Biochemist: The target is an Actinomycetota protein containing the allosteric (dimerisation) domain of 2-isopropylmalate synthase, LeuA.

Target sequence: MFERPAIISIEESAAEDHTRVAITLSWHDERYRGEAVGLSDPALRPRLVGEATLRAVEQVAHNRIRLRLGAVATTDLGPSQVAMAQVELDGDNGPFVGSALLKDRDASAATVRAVLDAINRRLEQVL

Starting nanobody, numbered sequentially rather than by an antibody scheme: QVQLQESGGGLVQAGGSLRLSCAASGSSASIYVVGWYRQAPGKEREFVAGIISAGITGYADSVKGRFTISRDNAKNTVYLQMNSLKPEDTAVYYCAVGIFYLTSSGGLSPSYAAYWGQGTQVTVSS

Computed backbone of the complex, before any changes:
């Protein structure tokens, strides 16, 4: 059975002036954490979540790959809302695109899943 | 929207010093996640230094020990003190607000910049 990194936690703490996001992933009984800090701006929140997710993925790969977030968005698709992420891998063809449905209007969790969806096939080749 | 204005650039002889300022307007409380970047003619823009509200800082290797970033909360201003300037420091310097990630060693690395200033020219003559 094929394994993929699993989401352990999405931690968001917002202060008046800045927001910190930490994503913890699990892989083969180990935990890997990515963290990003940015301006407390709702327009930037999805990007902040995506950046922290990529940093966690890079830890899973032991820094053997370098990932950049090209774009993140949330959009309507019929009656559903969808998070989409565009991810670039240094030294490889791209960009890679992933998506995930929002559940219970949770844009942060959907953004993490969309980022992982974009890169999971390439992670199989590295992990 | 955050608006950023750099000042303090100019012409200086090698070995000299300059102090750049980055003042925010619009949302004045938002200048707590600030980076300095520079772009020399014909080169890509590169990270120079960053600071967040807890006073955590990060520097590019090329400027460590020579440049110091600081913040004055009362003036809502971030400074870049540049000492021991070299001709290769000649560039347009920009301040920006965005996203940093925290390295495993506890430093800052740049990730994304959302709002940019207009830039200030620094020219270091030999």
């Amino acid at each position: 059975m094929f394994e993929r990194p699993a989401i352990i936690s999405i931690e968001e703490s917002a202060a008046e002036d800045h927001t910190r996001v930490a994503i913890t992933l699990s892989w083969h009984d180990e935990r890997y954490r990515g963290e990003a800090v940015g301006l407390s701006d709702p327009a930037l929140r999805p990007r902040l979540v995506g950046e922290a997710t990529l940093r966690a993925v890079e830890q899973v790969a032991h820094n053997r790959i370098r990932l950049r977030l090209g774009a993140v968005a949330t959009t309507d698709l019929g009656p559903s809302q969808v998070a989409m992420a565009q991810v670039e891998l240094d030294g490889d063809n791209g960009p890679f695109v992933g998506s995930a449905l929002l559940k219970d209007r949770d844009a942060s969790a959907a953004t993490v899943r969309a980022v992982l969806d974009a890169i999971n096939r390439r992670l199989e080749q590295v992990l | 929207q955050v608006q950023l204005q750099e000042s303090g650039g100019g012409l200086v002889q090698a070995g000299g010093s300059l102090r750049l300022s980055c003042a925010a307007s619009g949302s004045s409380a938002s200048i707590y996640v600030v980076g300095w970047y520079r772009q020399a003619p014909g080169k890509e823009r590169e990270f120079v230094a960053g600071i967040i509200s807890a006073g955590i800082t990060g520097y590019a290797d090329s400027v460590k020990g020579r440049f110091t970033i600081s913040r004055d909360n009362a003036k809502n201003t971030v400074y870049l003190q540049m000492n021991s300037l070299k001709p290769e420091d000649t560039a347009v310097y920009y301040c920006a607000v965005g996203i940093f990630y925290l390295t495993s060693s506890g430093g800052l690395s740049p990730s994304y910049a959302a709002y940019w200033g207009q830039g200030t020219q620094v020219t270091v003559s030999s």

Structural biologist: All structures and binding effects here are computational predictions, not experimental measurements.

Biochemist: What does S30->A + Y32->R + G98->D do to the nanobody?

Structural biologist: It is predicted to impair binding severely. In the starting design, S30 in CDR1 grazes target L39, Y32 rests on target D17, and G98 in CDR3 forms a backbone hydrogen bond with target L39. The variant has no reliable bound arrangement. Aspartate may crowd that backbone pairing, but the three effects cannot be separated. The starting design remains the incumbent, the one each variant builds on.

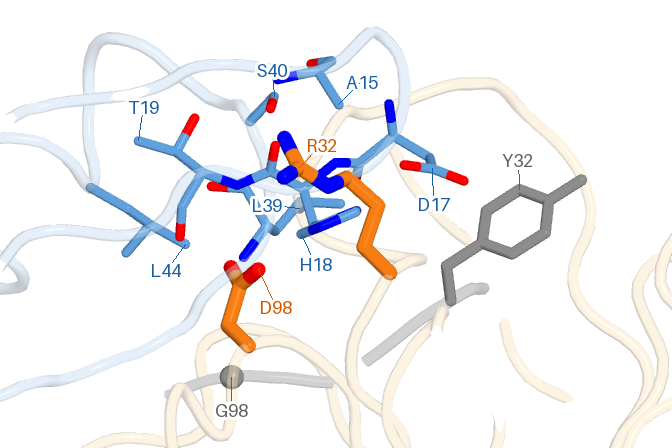
Y32->R + G98->D is overlaid on the incumbent's pose near target D17, H18 and L39, with old side chains gray, new ones orange and target residues blue. Here and below, any dashes link polar atoms that lie close in one sampled model; the discussion ignores those that don't recur across predictions.

Biochemist: How about S30->W + Y32->L + Y115->Q?

Structural biologist: That is predicted to impair binding. W30 finds no stable partner, and L32 only brushes target H18 instead of lying against D17. In CDR3, Q115 loses both the tyrosine's packing on target L39 and its hydrogen bond to target D41. Losing two broad aromatic surfaces is a plausible cause.

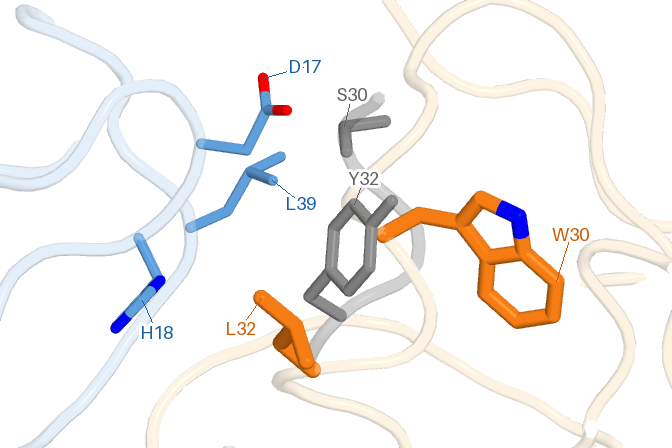
S30->W + Y32->L is shown with target D17, H18 and L39.

Biochemist: And Y112->N alone, in CDR3?

Structural biologist: This single mutation is predicted to impair binding greatly. Y112 lies against R47 in a target helix, and with asparagine the nanobody cannot be placed with confidence. An aromatic ring offers a wide face to arginine's long side chain and flat charged tip, which a short amide probably cannot match.

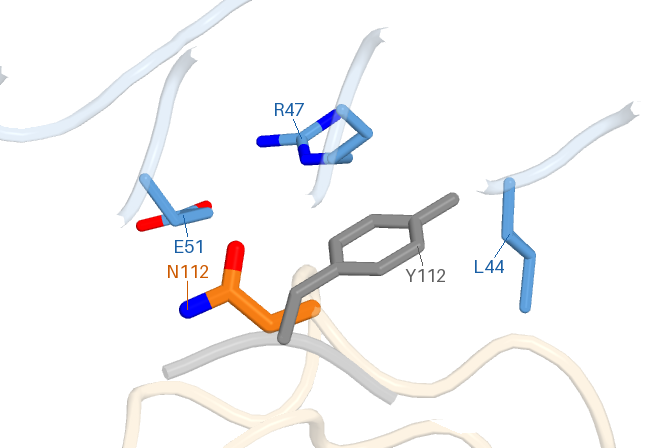
Y112->N is overlaid on the incumbent's pose beside target L44, R47 and E51.

Biochemist: What happens with S53->L + I99->S + Y115->R?

Structural biologist: Together they are predicted to impair binding sharply, leaving no dependable pose. Beforehand, S53 in CDR2 hydrogen-bonds to target H18, I99 in CDR3 nestles against target R47, L48 and E51, and Y115 engages target L39 and D41. Leucine lacks the hydroxyl, serine gives up hydrophobic surface, and arginine replaces a ring with a flexible charge. Any of these could contribute.

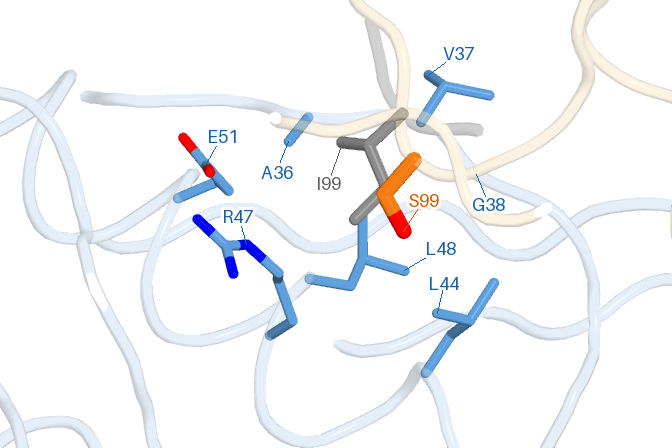
I99->S is overlaid on the incumbent's pose near target L44, R47, L48 and E51.

Biochemist: What about V33->I + Y101->D + Y112->N?

Structural biologist: The combination is predicted to impair binding heavily. In the incumbent, V33 sits against target G38, Y101 against target R55 and Y112 against target R47, whereas the variant's placement is uncertain. Aspartate might seem a natural partner for an arginine, but Y112->N is already damaging alone, so we learn little about its companions.

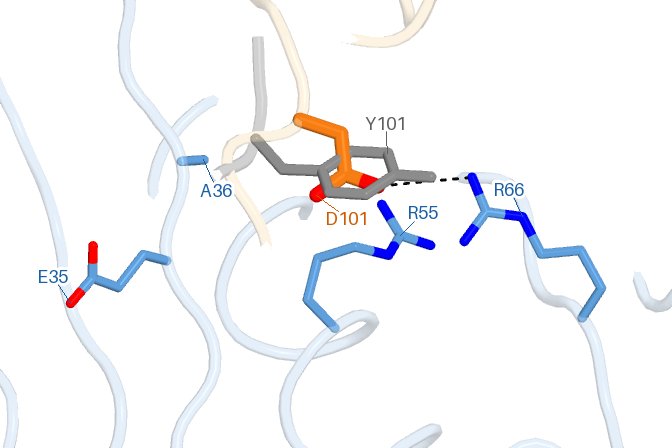
Y101->D is shown with target E35, A36 and R55.

Biochemist: How does S111->E, in CDR3, fare?

Structural biologist: It is predicted to impair binding. Serine hydrogen-bonds to target E51. Glutamate packs against target E51 and R55 and forms a salt bridge with the arginine, but it also brings its negative charge close to that of E51. The repulsion and the lost hydrogen bond appear to outweigh the new attraction.

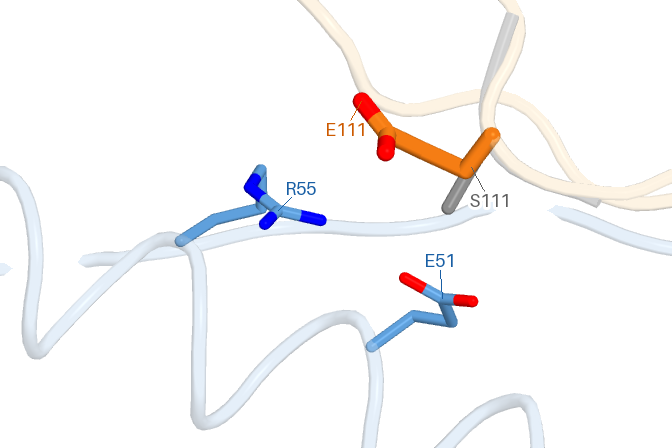
S111->E is shown with target E51 and R55.

Biochemist: And V33->Q, in CDR1?

Structural biologist: Glutamine there is predicted to impair binding drastically, and no convincing complex emerges. V33 rests on target G38, a strand residue with no side chain. A compact hydrophobic group suits such a close approach to the backbone, while a longer polar one probably lacks room or hydrogen-bond partners.

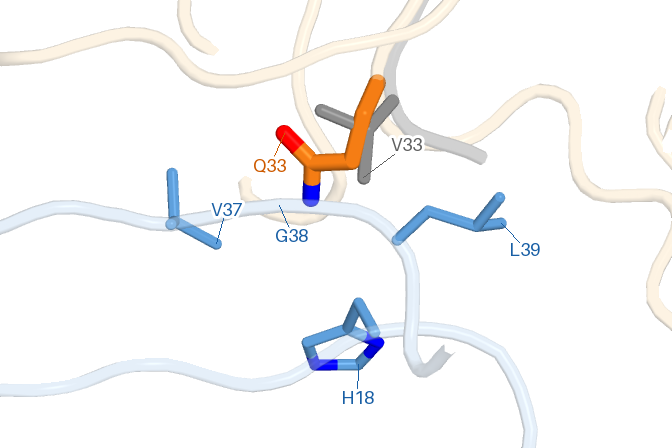
V33->Q is shown with target H18, V37, G38 and L39.

Biochemist: What does G98->V do?

Structural biologist: It is predicted to impair binding severely. G98 pairs its backbone with that of target L39, and the valine variant has no trustworthy pose. Valine has the same backbone groups, so I infer that the pairing depends on glycine's small size or its freedom to adopt unusual backbone angles.

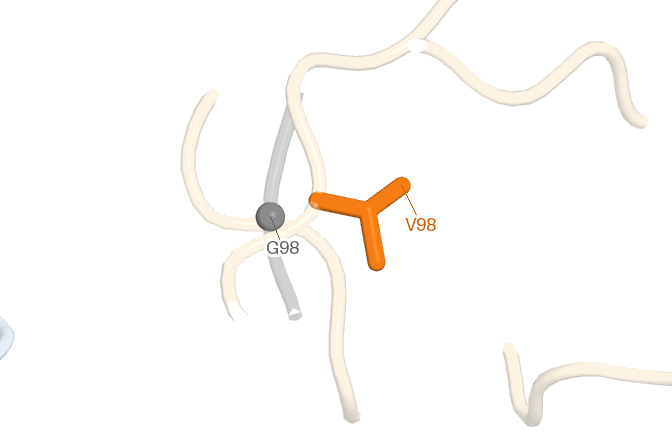
G98->V is overlaid on the incumbent's pose, with no target residue near enough to draw.

Biochemist: What comes of G98->M + I99->W + Y112->W?

Structural biologist: These are predicted to impair binding greatly, with no clear docking arrangement. They enlarge the residues that meet target L39, the helical patch of target R47, L48 and E51, and target R47 again. Overcrowding is plausible, though losing the glycine might be enough by itself.

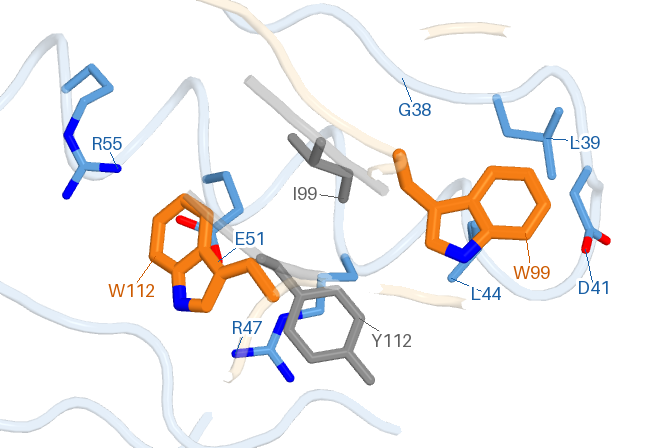
I99->W + Y112->W is overlaid on the incumbent's pose near target L44, R47 and E51.

Biochemist: How about F100->E, in CDR3?

Structural biologist: That mutation is predicted to impair binding sharply. F100 makes a backbone hydrogen bond with V37 on the target strand, and with glutamate the pose becomes unreliable. A backbone contact does not explain a side-chain preference, but the ring may help hold CDR3 in shape.

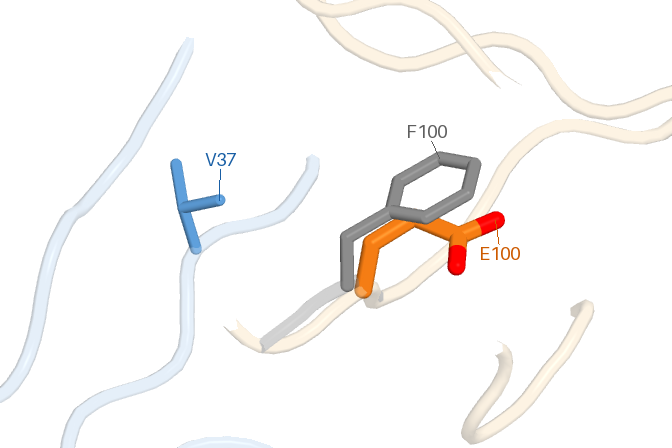
F100->E is shown with target V37.

Biochemist: And A29->L + I99->M + L102->K?

Structural biologist: This variant is predicted to impair binding heavily and has no well-defined position on the target. A29 in CDR1 has no regular contact to lose, while I99 fits against the target helix and L102 in CDR3 lies on target E35. Lysine could in principle pair with that glutamate, and methionine might fit the helix less snugly, but neither idea is tested separately.

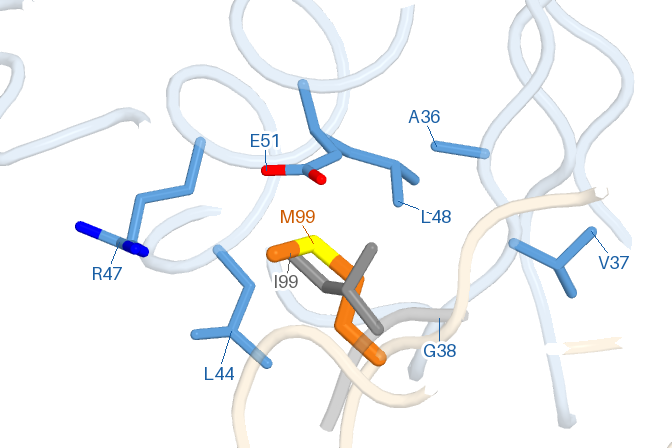
I99->M is shown with target L44, R47, L48 and E51.

Biochemist: What about A29->S + L102->F + S111->G?

Structural biologist: This set is predicted to improve binding, and all three mutations enter the new incumbent. Where leucine meets only target E35, F102 spreads across target R20, E35 and V37. S29 still has no lasting contact, and G111 gives up the hydrogen bond to target E51, barely reaching it. The ring's wider coverage may help, though it cannot be given sole credit.

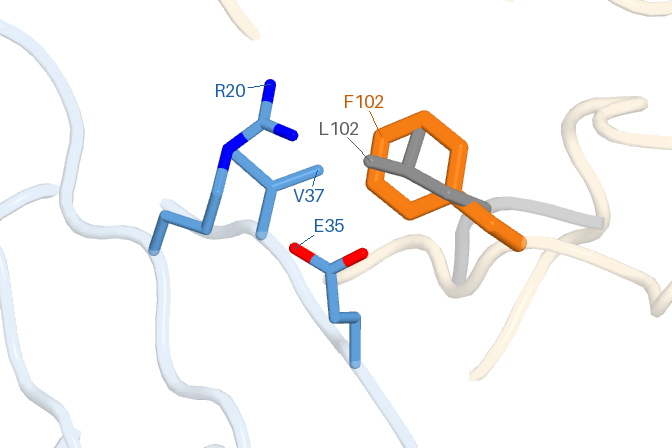
L102->F is shown with target R20, E35 and V37.

Biochemist: From there, what does F100->L + G111->L + Y115->I do?

Structural biologist: It is predicted to impair binding drastically, and no credible pose remains. Aromatic rings disappear from F100, whose backbone pairs with target V37, and from Y115, which meets target L39 and D41. Leucine also adds hydrophobic bulk where G111 skims the charged target E51. Either lost rings or crowding could be responsible.

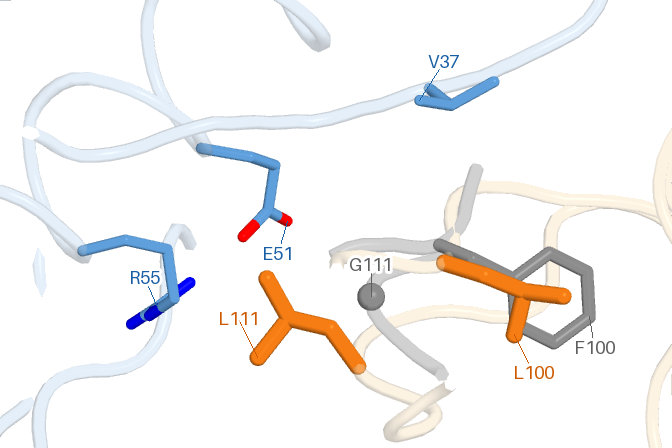
F100->L + G111->L is shown with target V37, E51 and R55.

Biochemist: How does I52->R + Y112->A + Y115->H turn out?

Structural biologist: The trio is predicted to impair binding greatly. In CDR2, R52 loses isoleucine's packing on target V37. A112 still touches target R47, but H115 holds neither target L39 nor D41. Elsewhere, V33 leaves target G38, F102 leaves target R20, and G98 loses its backbone bond to target L39, suggesting that the interface loosens broadly.

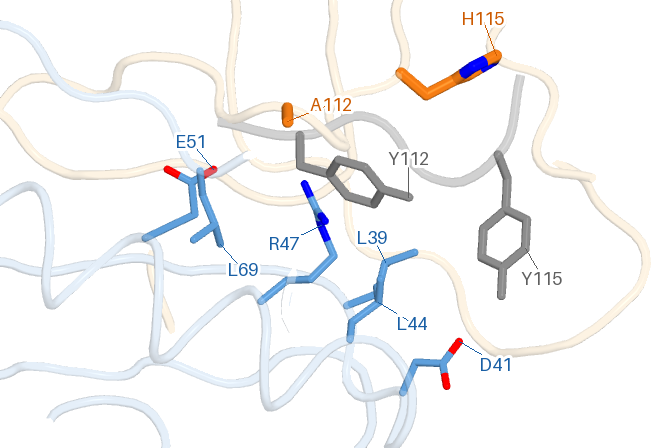
Y112->A + Y115->H is shown with target L39, D41, L44 and R47.

Biochemist: And Y32->V + I52->R + F100->Y?

Structural biologist: That is predicted to impair binding severely. V32 contacts target H18 as well as D17, and Y100 keeps the backbone bond to target V37. However, R52 only grazes that valine, and F102 loses target R20. These modest shifts do not fully explain so large an effect. A charge beside hydrophobic V37 is a suspect in both arginine-52 variants, though never isolated.

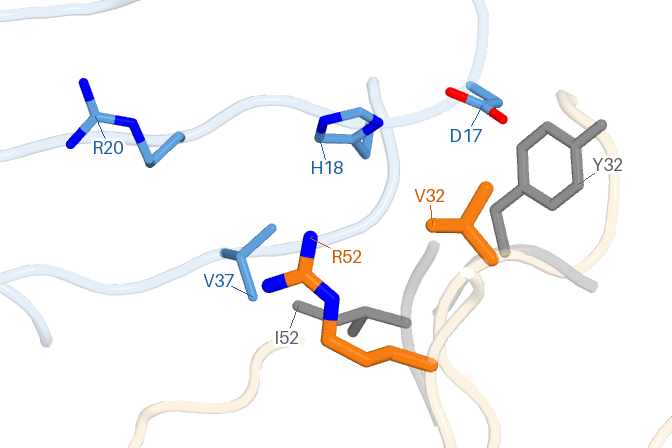
Y32->V + I52->R is shown with target D17, H18, R20 and V37.

Biochemist: What happens with I99->V?

Structural biologist: Valine is predicted to improve binding and joins the incumbent. Although one carbon smaller, it keeps target R47, L48 and E51 and adds target L44. Over in CDR1, S30 gains a hydrogen bond to target D17. A shorter side chain that stays branched and hydrophobic may let the nanobody settle more closely.

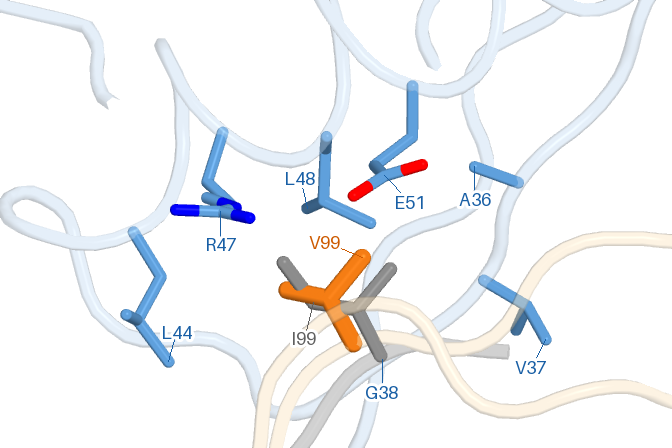
I99->V is shown with target L44, R47, L48 and E51.

Biochemist: What about F100->I?

Structural biologist: It is predicted to impair binding sharply. The incumbent's backbone pairs with target V37 here, but the variant cannot be docked with confidence. Since both glutamate and isoleucine do poorly alone, hydrophobicity seems insufficient, and phenylalanine's particular shape may matter.

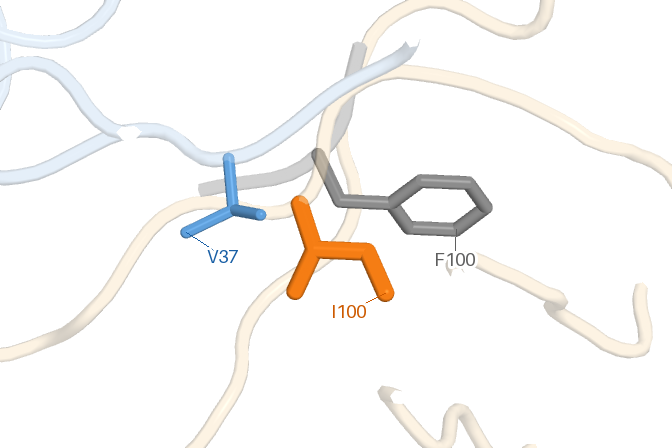
F100->I is shown with target V37.

Biochemist: And S28->I + A54->G + F102->I?

Structural biologist: Together these are predicted to improve binding, so all three are kept. I28 in CDR1 gains a light touch on target L39, while position 54 in CDR2 has no steady contact before or after. I102 retains the backbone hydrogen bond to target E35 that F102 has by now, but loses the ring's packing on target R20, E35 and V37. Meanwhile, two starting contacts return: I52 on target V37 and V97 on target L39. Better overall seating may offset the lost ring, but which mutation brings it about is unclear.

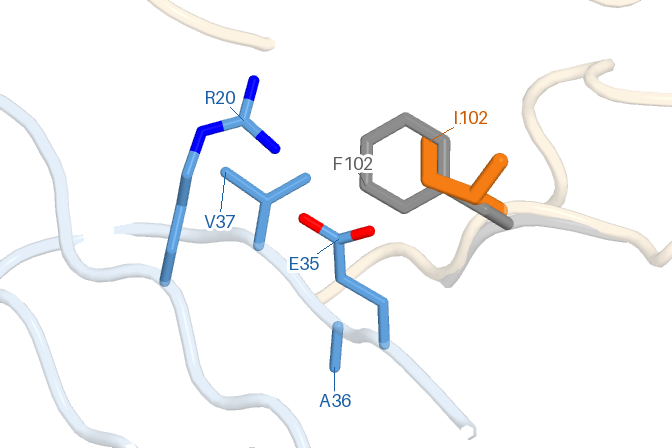
F102->I is shown with target R20, E35, A36 and V37.

Biochemist: Which design comes out best overall?

Structural biologist: The current incumbent, carrying S28->I + A29->S + A54->G + I99->V + L102->I + S111->G. Relative to the start, these mutations are predicted to improve binding greatly, and the interface is modelled with confidence.

Final sequence: QVQLQESGGGLVQAGGSLRLSCAASGSISSIYVVGWYRQAPGKEREFVAGIISGGITGYADSVKGRFTISRDNAKNTVYLQMNSLKPEDTAVYYCAVGVFYITSSGGLSPGYAAYWGQGTQVTVSS

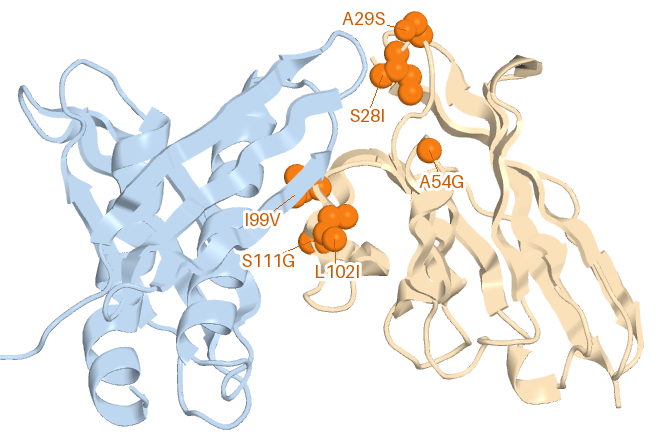
The whole final complex is shown with the target pale blue, the binder pale orange and side chains that differ from the start as orange spheres.

Biochemist: So what does this target want from a binder?

Structural biologist: The predictions favor a CDR3 that runs along the target strand, with the backbones of binder G98, F100 and I102 bonding to target L39, V37 and E35, respectively. They favor glycine at 98 and phenylalanine at 100, while 102 accommodates several hydrophobic side chains.

Against the target helix, they favor a compact, branched V99 among target L44, R47, L48 and E51, and an aromatic Y112 over target L44 and R47. The best design also keeps Y101 on target A36 and R55, A114 on target L44, and V97 and Y115 on target L39, though none is tested alone.

From the other loops, small or medium hydrophobic side chains seem to suit the strand, with V33 on target V37 and G38 and I52 on target V37. Polar contacts come from S30, which hydrogen-bonds to target D17, and Y32, which bonds to target R20 while packing on target D17, H18 and V37.

The predictions argue most directly against valine at binder position 98, glutamine at 33, glutamate or isoleucine at 100, asparagine at 112, and a negative charge at 111 beside target E51. More tentatively, since the evidence comes from combined mutations, they disfavor arginine at 52, a polar or bulky residue at 99, and losing the tyrosine at 115.